# Designing a minibinder against antibiotic biosynthesis monooxygenase

The target is antibiotic biosynthesis monooxygenase from Gammaproteobacteria.

Target sequence: MNDTMQHHHVTLIPRGNKVTETYELLLQCAKQVSLKKNENGPISWCASYDENKKHFFVDALFPSQEAVEFHQKNLKPILENASELITAPPETIVRHVFSTAP

Starting binder sequence: SPYDDLSPEEEQMLRRLLNNLILFGDPEWVVRGMTPEEIELIVRIIRRQFPRMSPEQREVVREFLREVERQQ

Backbone model:
């Protein structure tokens, strides 16, 4: 009912020999998000890497559930081979956003 | 929330499942990433939410449920 802004925090754990390939997959995702920026999808999308844990993180801000669903369709073709690169389907934590600042 | 009768934890589990099923299209892999306890919980959540799901959500959930049964 409430279609509020959503923050998604995603954790991806690469397979032991696939850190570089996972990095490259996430760069490909960033490029695709950017290509569709003016159509729909997240307001912001960033990927980061924790070298100690060897985990990648994606943090994305979506204005609505519709934007989330657009994003899912947008990235699906890129992510179809992700099971070869990461140990398990990503953990995703969704939080409803009550405030933002520039 | 479209998930009025779910606790926050239950909602997170369902959103994670749907996100992974839709993005990756690999229900066998998604099932393998879950514990038996998580599967038991999510199946109960799915039963409560199925009538409120979109057709696309129902399709991916059906594939997930078939895979859960296959792996029993």
């Amino acid at each position: 009912m409430n279609d509020t802004m959503q923050h998604h925090h995603v954790t991806l754990i690469p397979r032991g020999n696939k850190v570089t390939e996972t990095y490259e997959l996430l760069l490909q995702c960033a490029k695709q998000v950017s290509l569709k920026k003016n159509e729909n999808g997240p307001i912001s999308w960033c990927a980061s890497y924790d070298e100690n844990k060897k985990h990648f993180f994606v943090d994305a801000l979506f204005p609505s559930q519709e934007a989330v669903e657009f994003h899912q369709k947008n990235l699906k073709p890129i992510l179809e081979n992700a099971s070869e690169l990461i140990t398990a389907p990503p953990e995703t934590i969704v939080r409803h956003v009550f405030s933002t600042a520039p | 929330s479209p998930y009025d009768d779910l606790s926050p934890e239950e909602e997170q589990m369902l959103r994670r499942l749907l996100n992974n099923l839709i993005l990756f299209g690999d229900p066998e892999w998604v099932v393998r990433g879950m514990t038996p306890e998580e599967i038991e919980l999510i199946v109960r959540i799915i039963r409560r939410q199925f009538p409120r799901m979109s057709p696309e959500q129902r399709e991916v959930v059906r594939e997930f449920l078939r895979e859960v049964e296959r792996q029993q």

All structures and outcomes below come from a structural model, so they are plausible predictions that no experiment has checked.

## 1. Q12M and N20Q

The first mutant, carrying Q12M and N20Q, is a much poorer predicted binder than its parent, the starting design. Both positions lie on binder helix 1. In the parent, Q12 rests against target V94 and hydrogen bonds to its backbone, while N20 lies against target P89 and hydrogen bonds to the backbone of P90.

The mutant cannot be placed on the target with any confidence. Methionine lacks the amide that bonds to V94, and glutamine holds its amide one carbon farther out than asparagine. Either could matter, and this pair does not separate them.

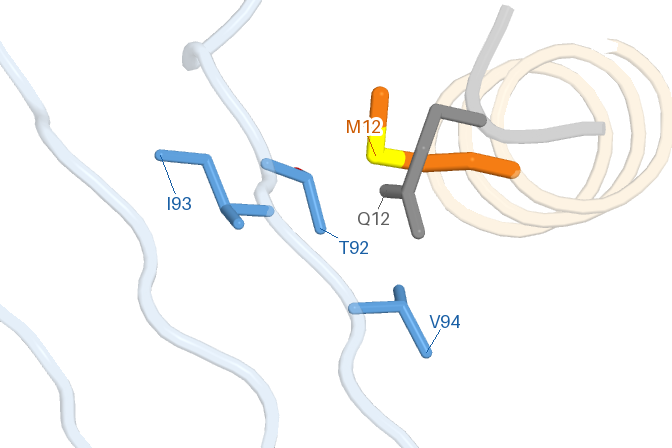
Binder mutation Q12M beside target T92, I93 and V94, with the old side chain in gray, the new one in orange and target residues in blue. Only one of the repeated predictions is pictured each time, with dashes for its possible hydrogen bonds; only those that persist from model to model count as bonds in the text.

## 2. L23Y

L23Y comes out ahead in the prediction. Leucine at this helix 1 position touches Q72 and L79 on the target's helical surface. Tyrosine keeps those contacts and also reaches target H71, lying against it and forming a hydrogen bond. Elsewhere, binder E56 gains a salt bridge to target K73.

The likely advantage is that tyrosine offers both a broad ring for packing and a polar tip for the histidine. This mutant becomes the parent.

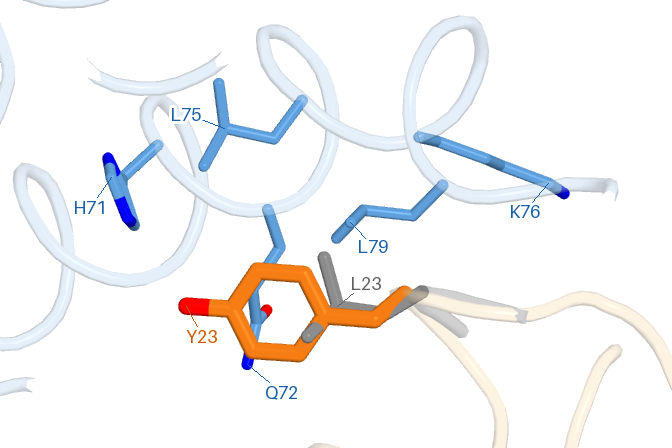
L23Y with target H71, Q72, L75, K76 and L79.

## 3. D26N

D26N is predicted to be harmless, but no improvement. The aspartate, in the loop after binder helix 1, only grazes target S83, whereas asparagine hydrogen bonds to it. A bond at the edge of an interface may gain little over bonding to water. The parent keeps D26.

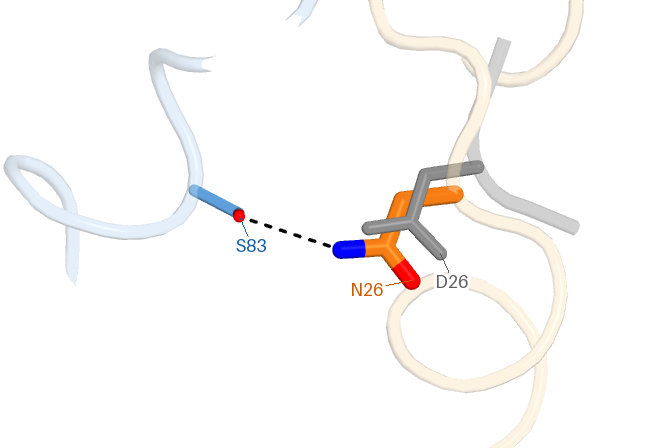
D26N next to target S83.

## 4. N20A and W29L

Together, N20A and W29L underperform badly in silico. Alanine cannot make the hydrogen bond to the target's P90 backbone and only brushes P89 and P90. On binder helix 2, W29 spreads across target S83, I86, A88 and P89, but leucine finds no lasting contact.

The rest of the interface shifts too. Binder Y23 loses target H71, binder Q12 gains contacts with target T92 and I93 while no longer packing against V94, and binder P2 meets target Q65. Shrinking two side chains around P89 probably loosens the fit, though the share of each is unknown. Neither is kept.

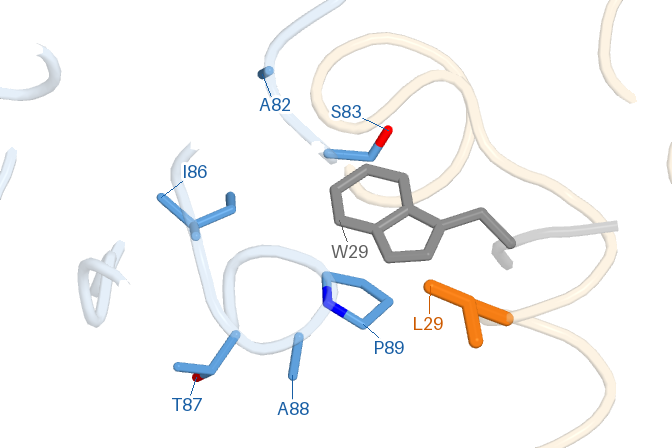
W29L with target A82, S83, I86, T87, A88 and P89.

## 5. R16Y and G25D

The mutant with R16Y and G25D comes out behind in the prediction. R16, on binder helix 1, forms a salt bridge with E91 on a target strand. Tyrosine still lies against E91 but has no charge to pair with it. In the binder loop, G25 hardly reaches target K76, while aspartate leans on it and forms a salt bridge. Binder P2 also picks up target M1.

One salt bridge is traded for another, so the contacts do not readily explain the decline. The parent is unchanged.

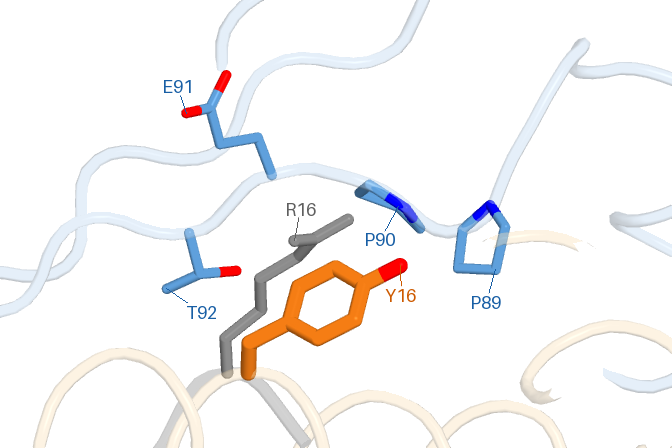
R16Y near target P89, P90, E91 and T92.

## 6. E11K and N20L

Combining E11K with N20L is predicted to be very harmful. In the parent, E11 on binder helix 1 hydrogen bonds to target H96, and N20 bonds to the backbone of target P90. The mutant has no reliable bound arrangement. Lysine reverses the charge beside H96, and leucine, though close to asparagine in size, has no polar side-chain group. Either may contribute, and both are dropped.

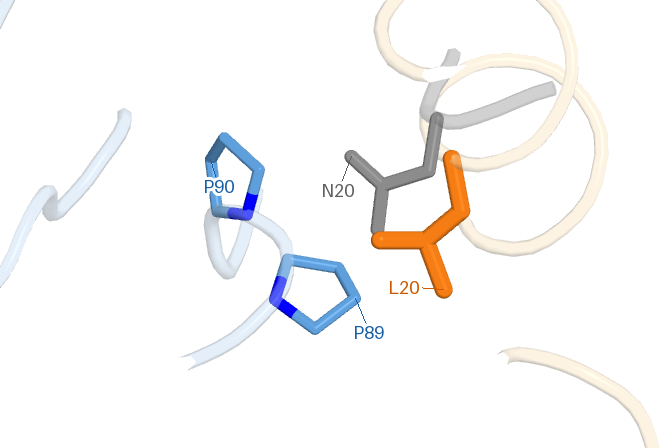
N20L beside target P89 and P90.

## 7. N20Q and I22L

With N20Q and I22L, the mutant performs about as well as the parent in silico. Glutamine still lies against target P89 and bonds to the P90 backbone. Leucine, also on helix 1, meets target Q72 just as isoleucine does, and binder W29 adds a contact with target A82.

The longer amide can therefore do the job at position 20. This casts suspicion on Q12M in mutant 1, although the parent and the accompanying mutation differ. The parent retains N20 and I22.

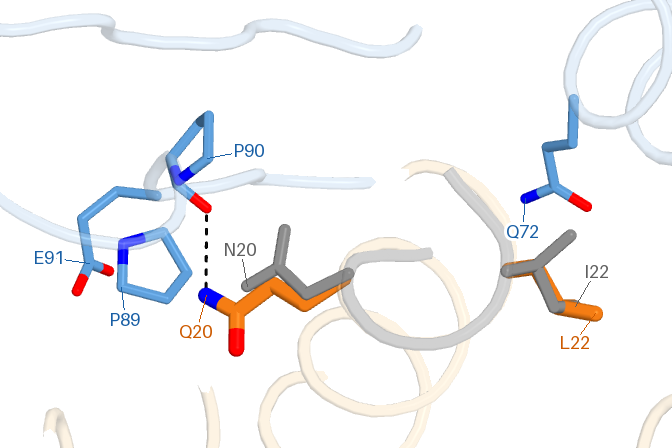
N20Q and I22L with target Q72, P89, P90 and E91.

## 8. Y23G

Y23G makes a far poorer predicted binder. Without the tyrosine, the hydrogen bond to target H71 and the packing against H71, Q72 and L79 disappear, leaving glycine only faintly in touch with target K76 and L79. The salt bridge from binder E56 to target K73 also goes, although binder W29 gains target A82.

As a single mutation, this is direct evidence that position 23 matters. Glycine presumably leaves a gap and may also weaken the helix. Y23 stays.

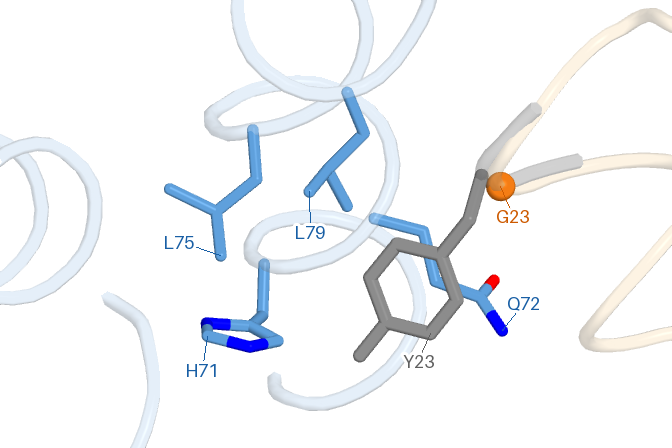
Y23G with target H71, Q72, L75 and L79.

## 9. N19Q and N20Y

The pair N19Q and N20Y falls far behind in the prediction. These neighbors on binder helix 1 address different parts of the target: N19 hydrogen bonds to Q72, and N20 to the backbone of P90. No trustworthy complex emerges for the mutant. The longer glutamine may overshoot its partner, or the tyrosine ring may crowd the prolines. The parent keeps both asparagines.

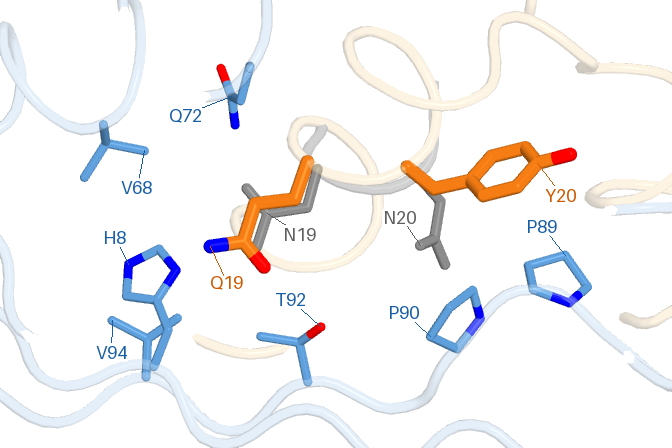
N19Q and N20Y, laid onto the parent's pose, with target H8, V68, Q72, P89, P90, T92 and V94.

## 10. N19D

On its own, N19D underperforms severely in silico. The parent's N19 hydrogen bonds to target Q72, but with aspartate the binder has no dependable position on the target.

The two side chains are nearly identical in shape, which points to chemistry as the cause. Aspartate cannot donate a hydrogen bond, and its charge would be costly to shield from water near target V68 and V94. N19 is retained.

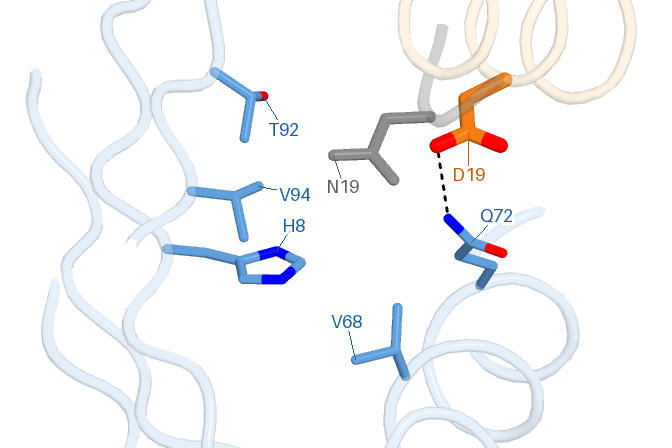
N19D among target H8, V68, Q72, T92 and V94.

## 11. N20I and Y23N

N20I together with Y23N is a much poorer predicted binder. The parent uses these positions to hydrogen bond to the target's P90 backbone and H71, and to cover P89, Q72 and L79. The model finds no convincing way to seat the mutant. Isoleucine has no amide, and asparagine is probably too short to replace the tyrosine, in line with Y23G. Both mutations are discarded.

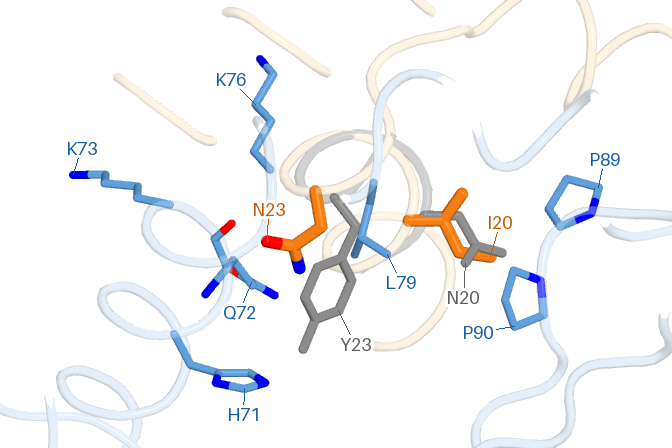
N20I and Y23N, laid onto the parent's pose, with target H71, Q72, K73, K76, L79, P89 and P90.

## 12. Y23H

Y23H is predicted to be strongly harmful. Histidine still touches target Q72 and L79 and adds L75, and binder E56 now packs against target K73. However, the ring neither reaches nor bonds to target H71.

An aromatic ring is evidently not enough. Leucine also misses H71 and carries a milder penalty, so histidine's polarity beside the target's leucines may be an added cost. The parent keeps tyrosine.

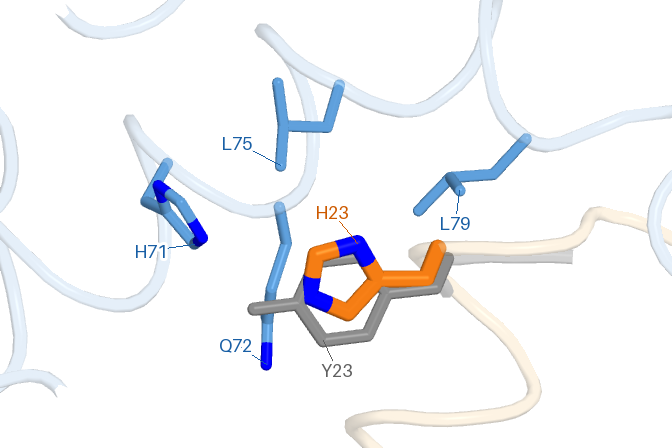
Y23H with target H71, Q72, L75 and L79.

## 13. R16N and I22G

The mutant carrying R16N and I22G outperforms the parent by a wide margin in silico. At position 16, arginine's packing and salt bridge with target E91 give way to a hydrogen bond from asparagine to the backbone of target T92. At position 22, isoleucine presses on target Q72, whereas glycine only skims Q72 and K76. Binder W29 gains target A82.

A short amide bonded to a strand backbone may fix the helix more precisely than a flexible arginine. That would also fit R16Y, which loses the salt bridge without gaining this bond. Removing bulk at 22 may help as well, so neither mutation can take sole credit. Both pass into the new parent.

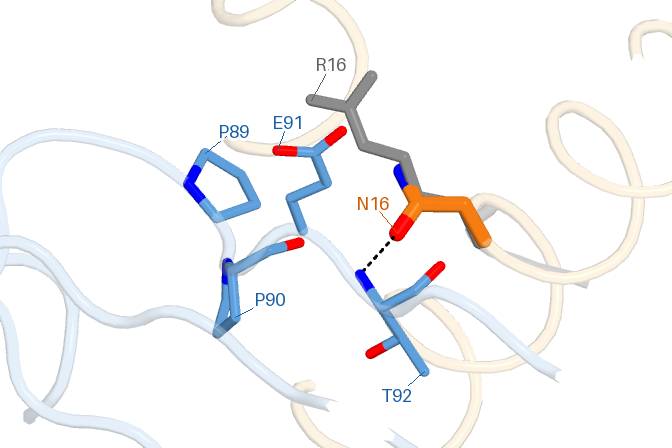
R16N near target P89, P90, E91 and T92.

## 14. N20L and W29Y

N20L with W29Y comes out behind in the prediction. Leucine sits against target P89 and P90 but cannot bond to the backbone. Tyrosine keeps tryptophan's contacts with target S83 and P89 while giving up A82, I86 and A88, and binder F24 loses A82 too.

The complex survives here, so leucine at 20 does not always abolish the modelled fit. The lost bond and the smaller ring are both plausible costs. N20 and W29 remain.

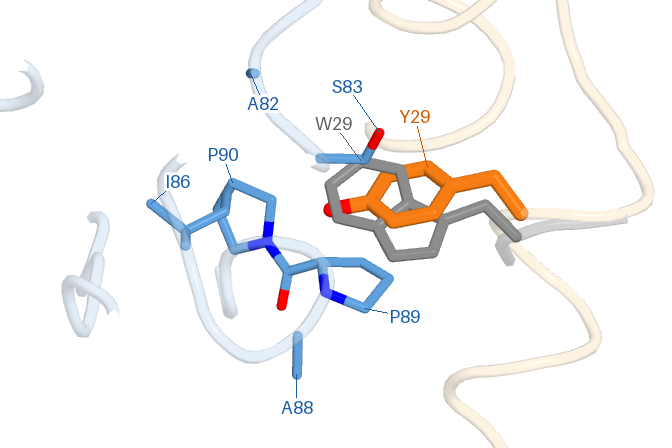
W29Y with target A82, S83, I86, A88, P89 and P90.

## 15. D4R and E11D

D4R and E11D leave predicted binding essentially unchanged. D4, in the binder's opening loop, is only marginally near target M1, and in this parent E11 scarcely touches target H96. Neither replacement holds a contact. Both positions appear peripheral at this stage, and the parent is kept.

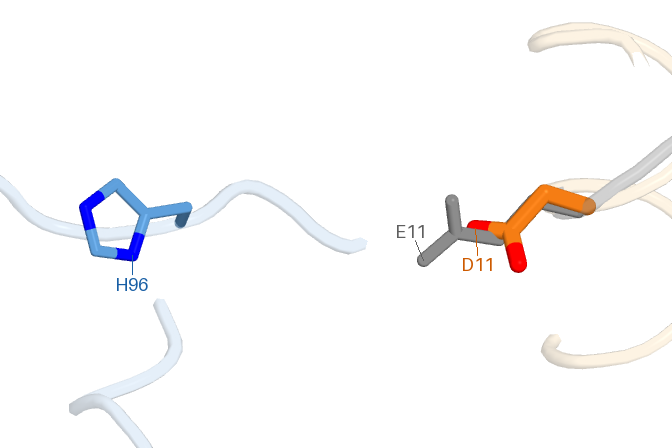
E11D near target H96.

## 16. L21S and G22S

The double serine mutant, L21S and G22S, is a poorer predicted binder. L21 on helix 1 has only a glancing contact with target K76, and serine has none. Serine at 22 packs against target Q72, which glycine barely reaches.

These small changes do not clearly account for the result. Leucine may support the binder's own fold, or a side chain at 22 may hinder close approach. Neither serine is adopted.

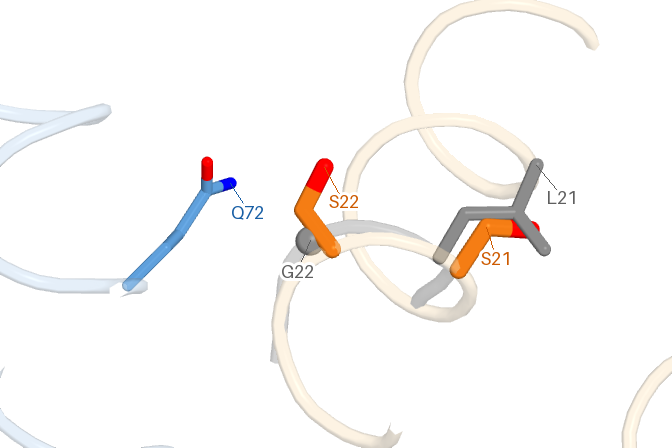
L21S and G22S beside target Q72.

## 17. R15Y and E56T

R15Y combined with E56T is predicted to be helpful. On helix 1, tyrosine preserves arginine's packing against target V94 and adds a hydrogen bond to target H96. On helix 4, E56 has a salt bridge to target K73 but also sits close to the like charge of target E69. Threonine gives up the bridge and rests against E69, which now also hydrogen bonds to binder S54.

The new bonds and the relief of charge repulsion could each explain the gain. Both mutations are carried forward.

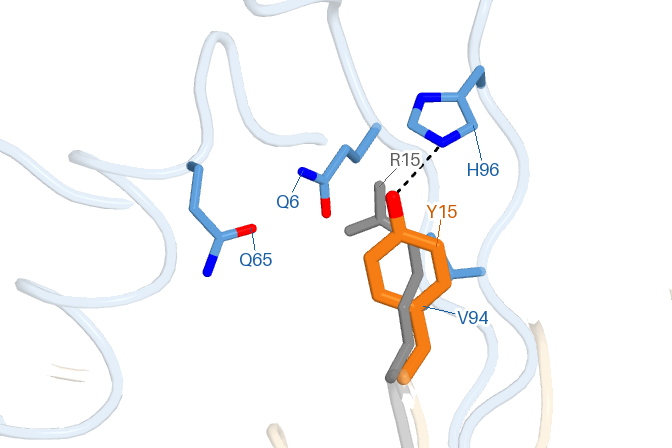
R15Y with target Q6, Q65, V94 and H96.

## The final design

Mutant 17 is the best design overall, with a confidently modelled interface and far better predicted binding than the start. It carries R15Y, R16N, I22G, L23Y and E56T.

Final binder sequence: SPYDDLSPEEEQMLYNLLNNLGYFGDPEWVVRGMTPEEIELIVRIIRRQFPRMSPTQREVVREFLREVERQQ

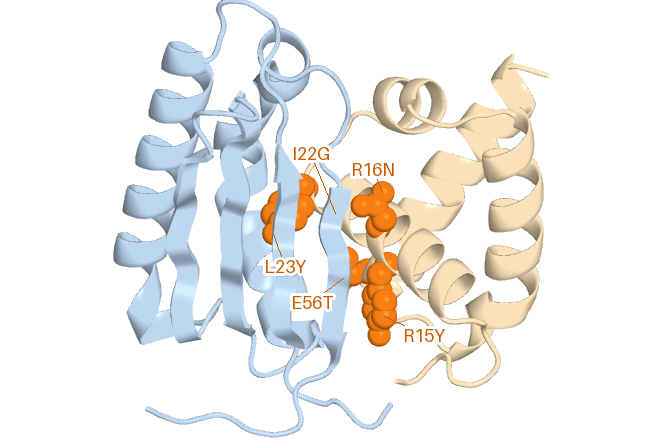
The whole final complex, with the target in pale blue, the binder in pale orange and the side chains that differ from the start as orange spheres.

## What this target wants from a binder

The predictions favor a row of neutral amides along binder helix 1. Q12, N16 and N20 hydrogen bond to the target backbone at V94, T92 and P90, while N19 bonds to target Q72. Glutamine can also serve at 20.

They also favor large aromatic side chains around that row. Binder Y23 has the strongest support, covering target Q72 and L79 while bonding to H71, and Y15 similarly covers target V94 and bonds to H96. Binder F24 and W29 cover the largely nonpolar patch from target L79 to P90, although F24 is never varied. Glycine at 22 and a neutral threonine at 56, facing target E69, suit the best design, but each arrives with a second mutation.

The clearest things to avoid, according to the predictions, are a negative charge at binder position 19 and a small or short polar side chain at 23. Paired mutations also argue against losing the amide at 12 or 20 and against shrinking W29. An added hydrogen bond or salt bridge at the rim does not by itself promise better predicted binding.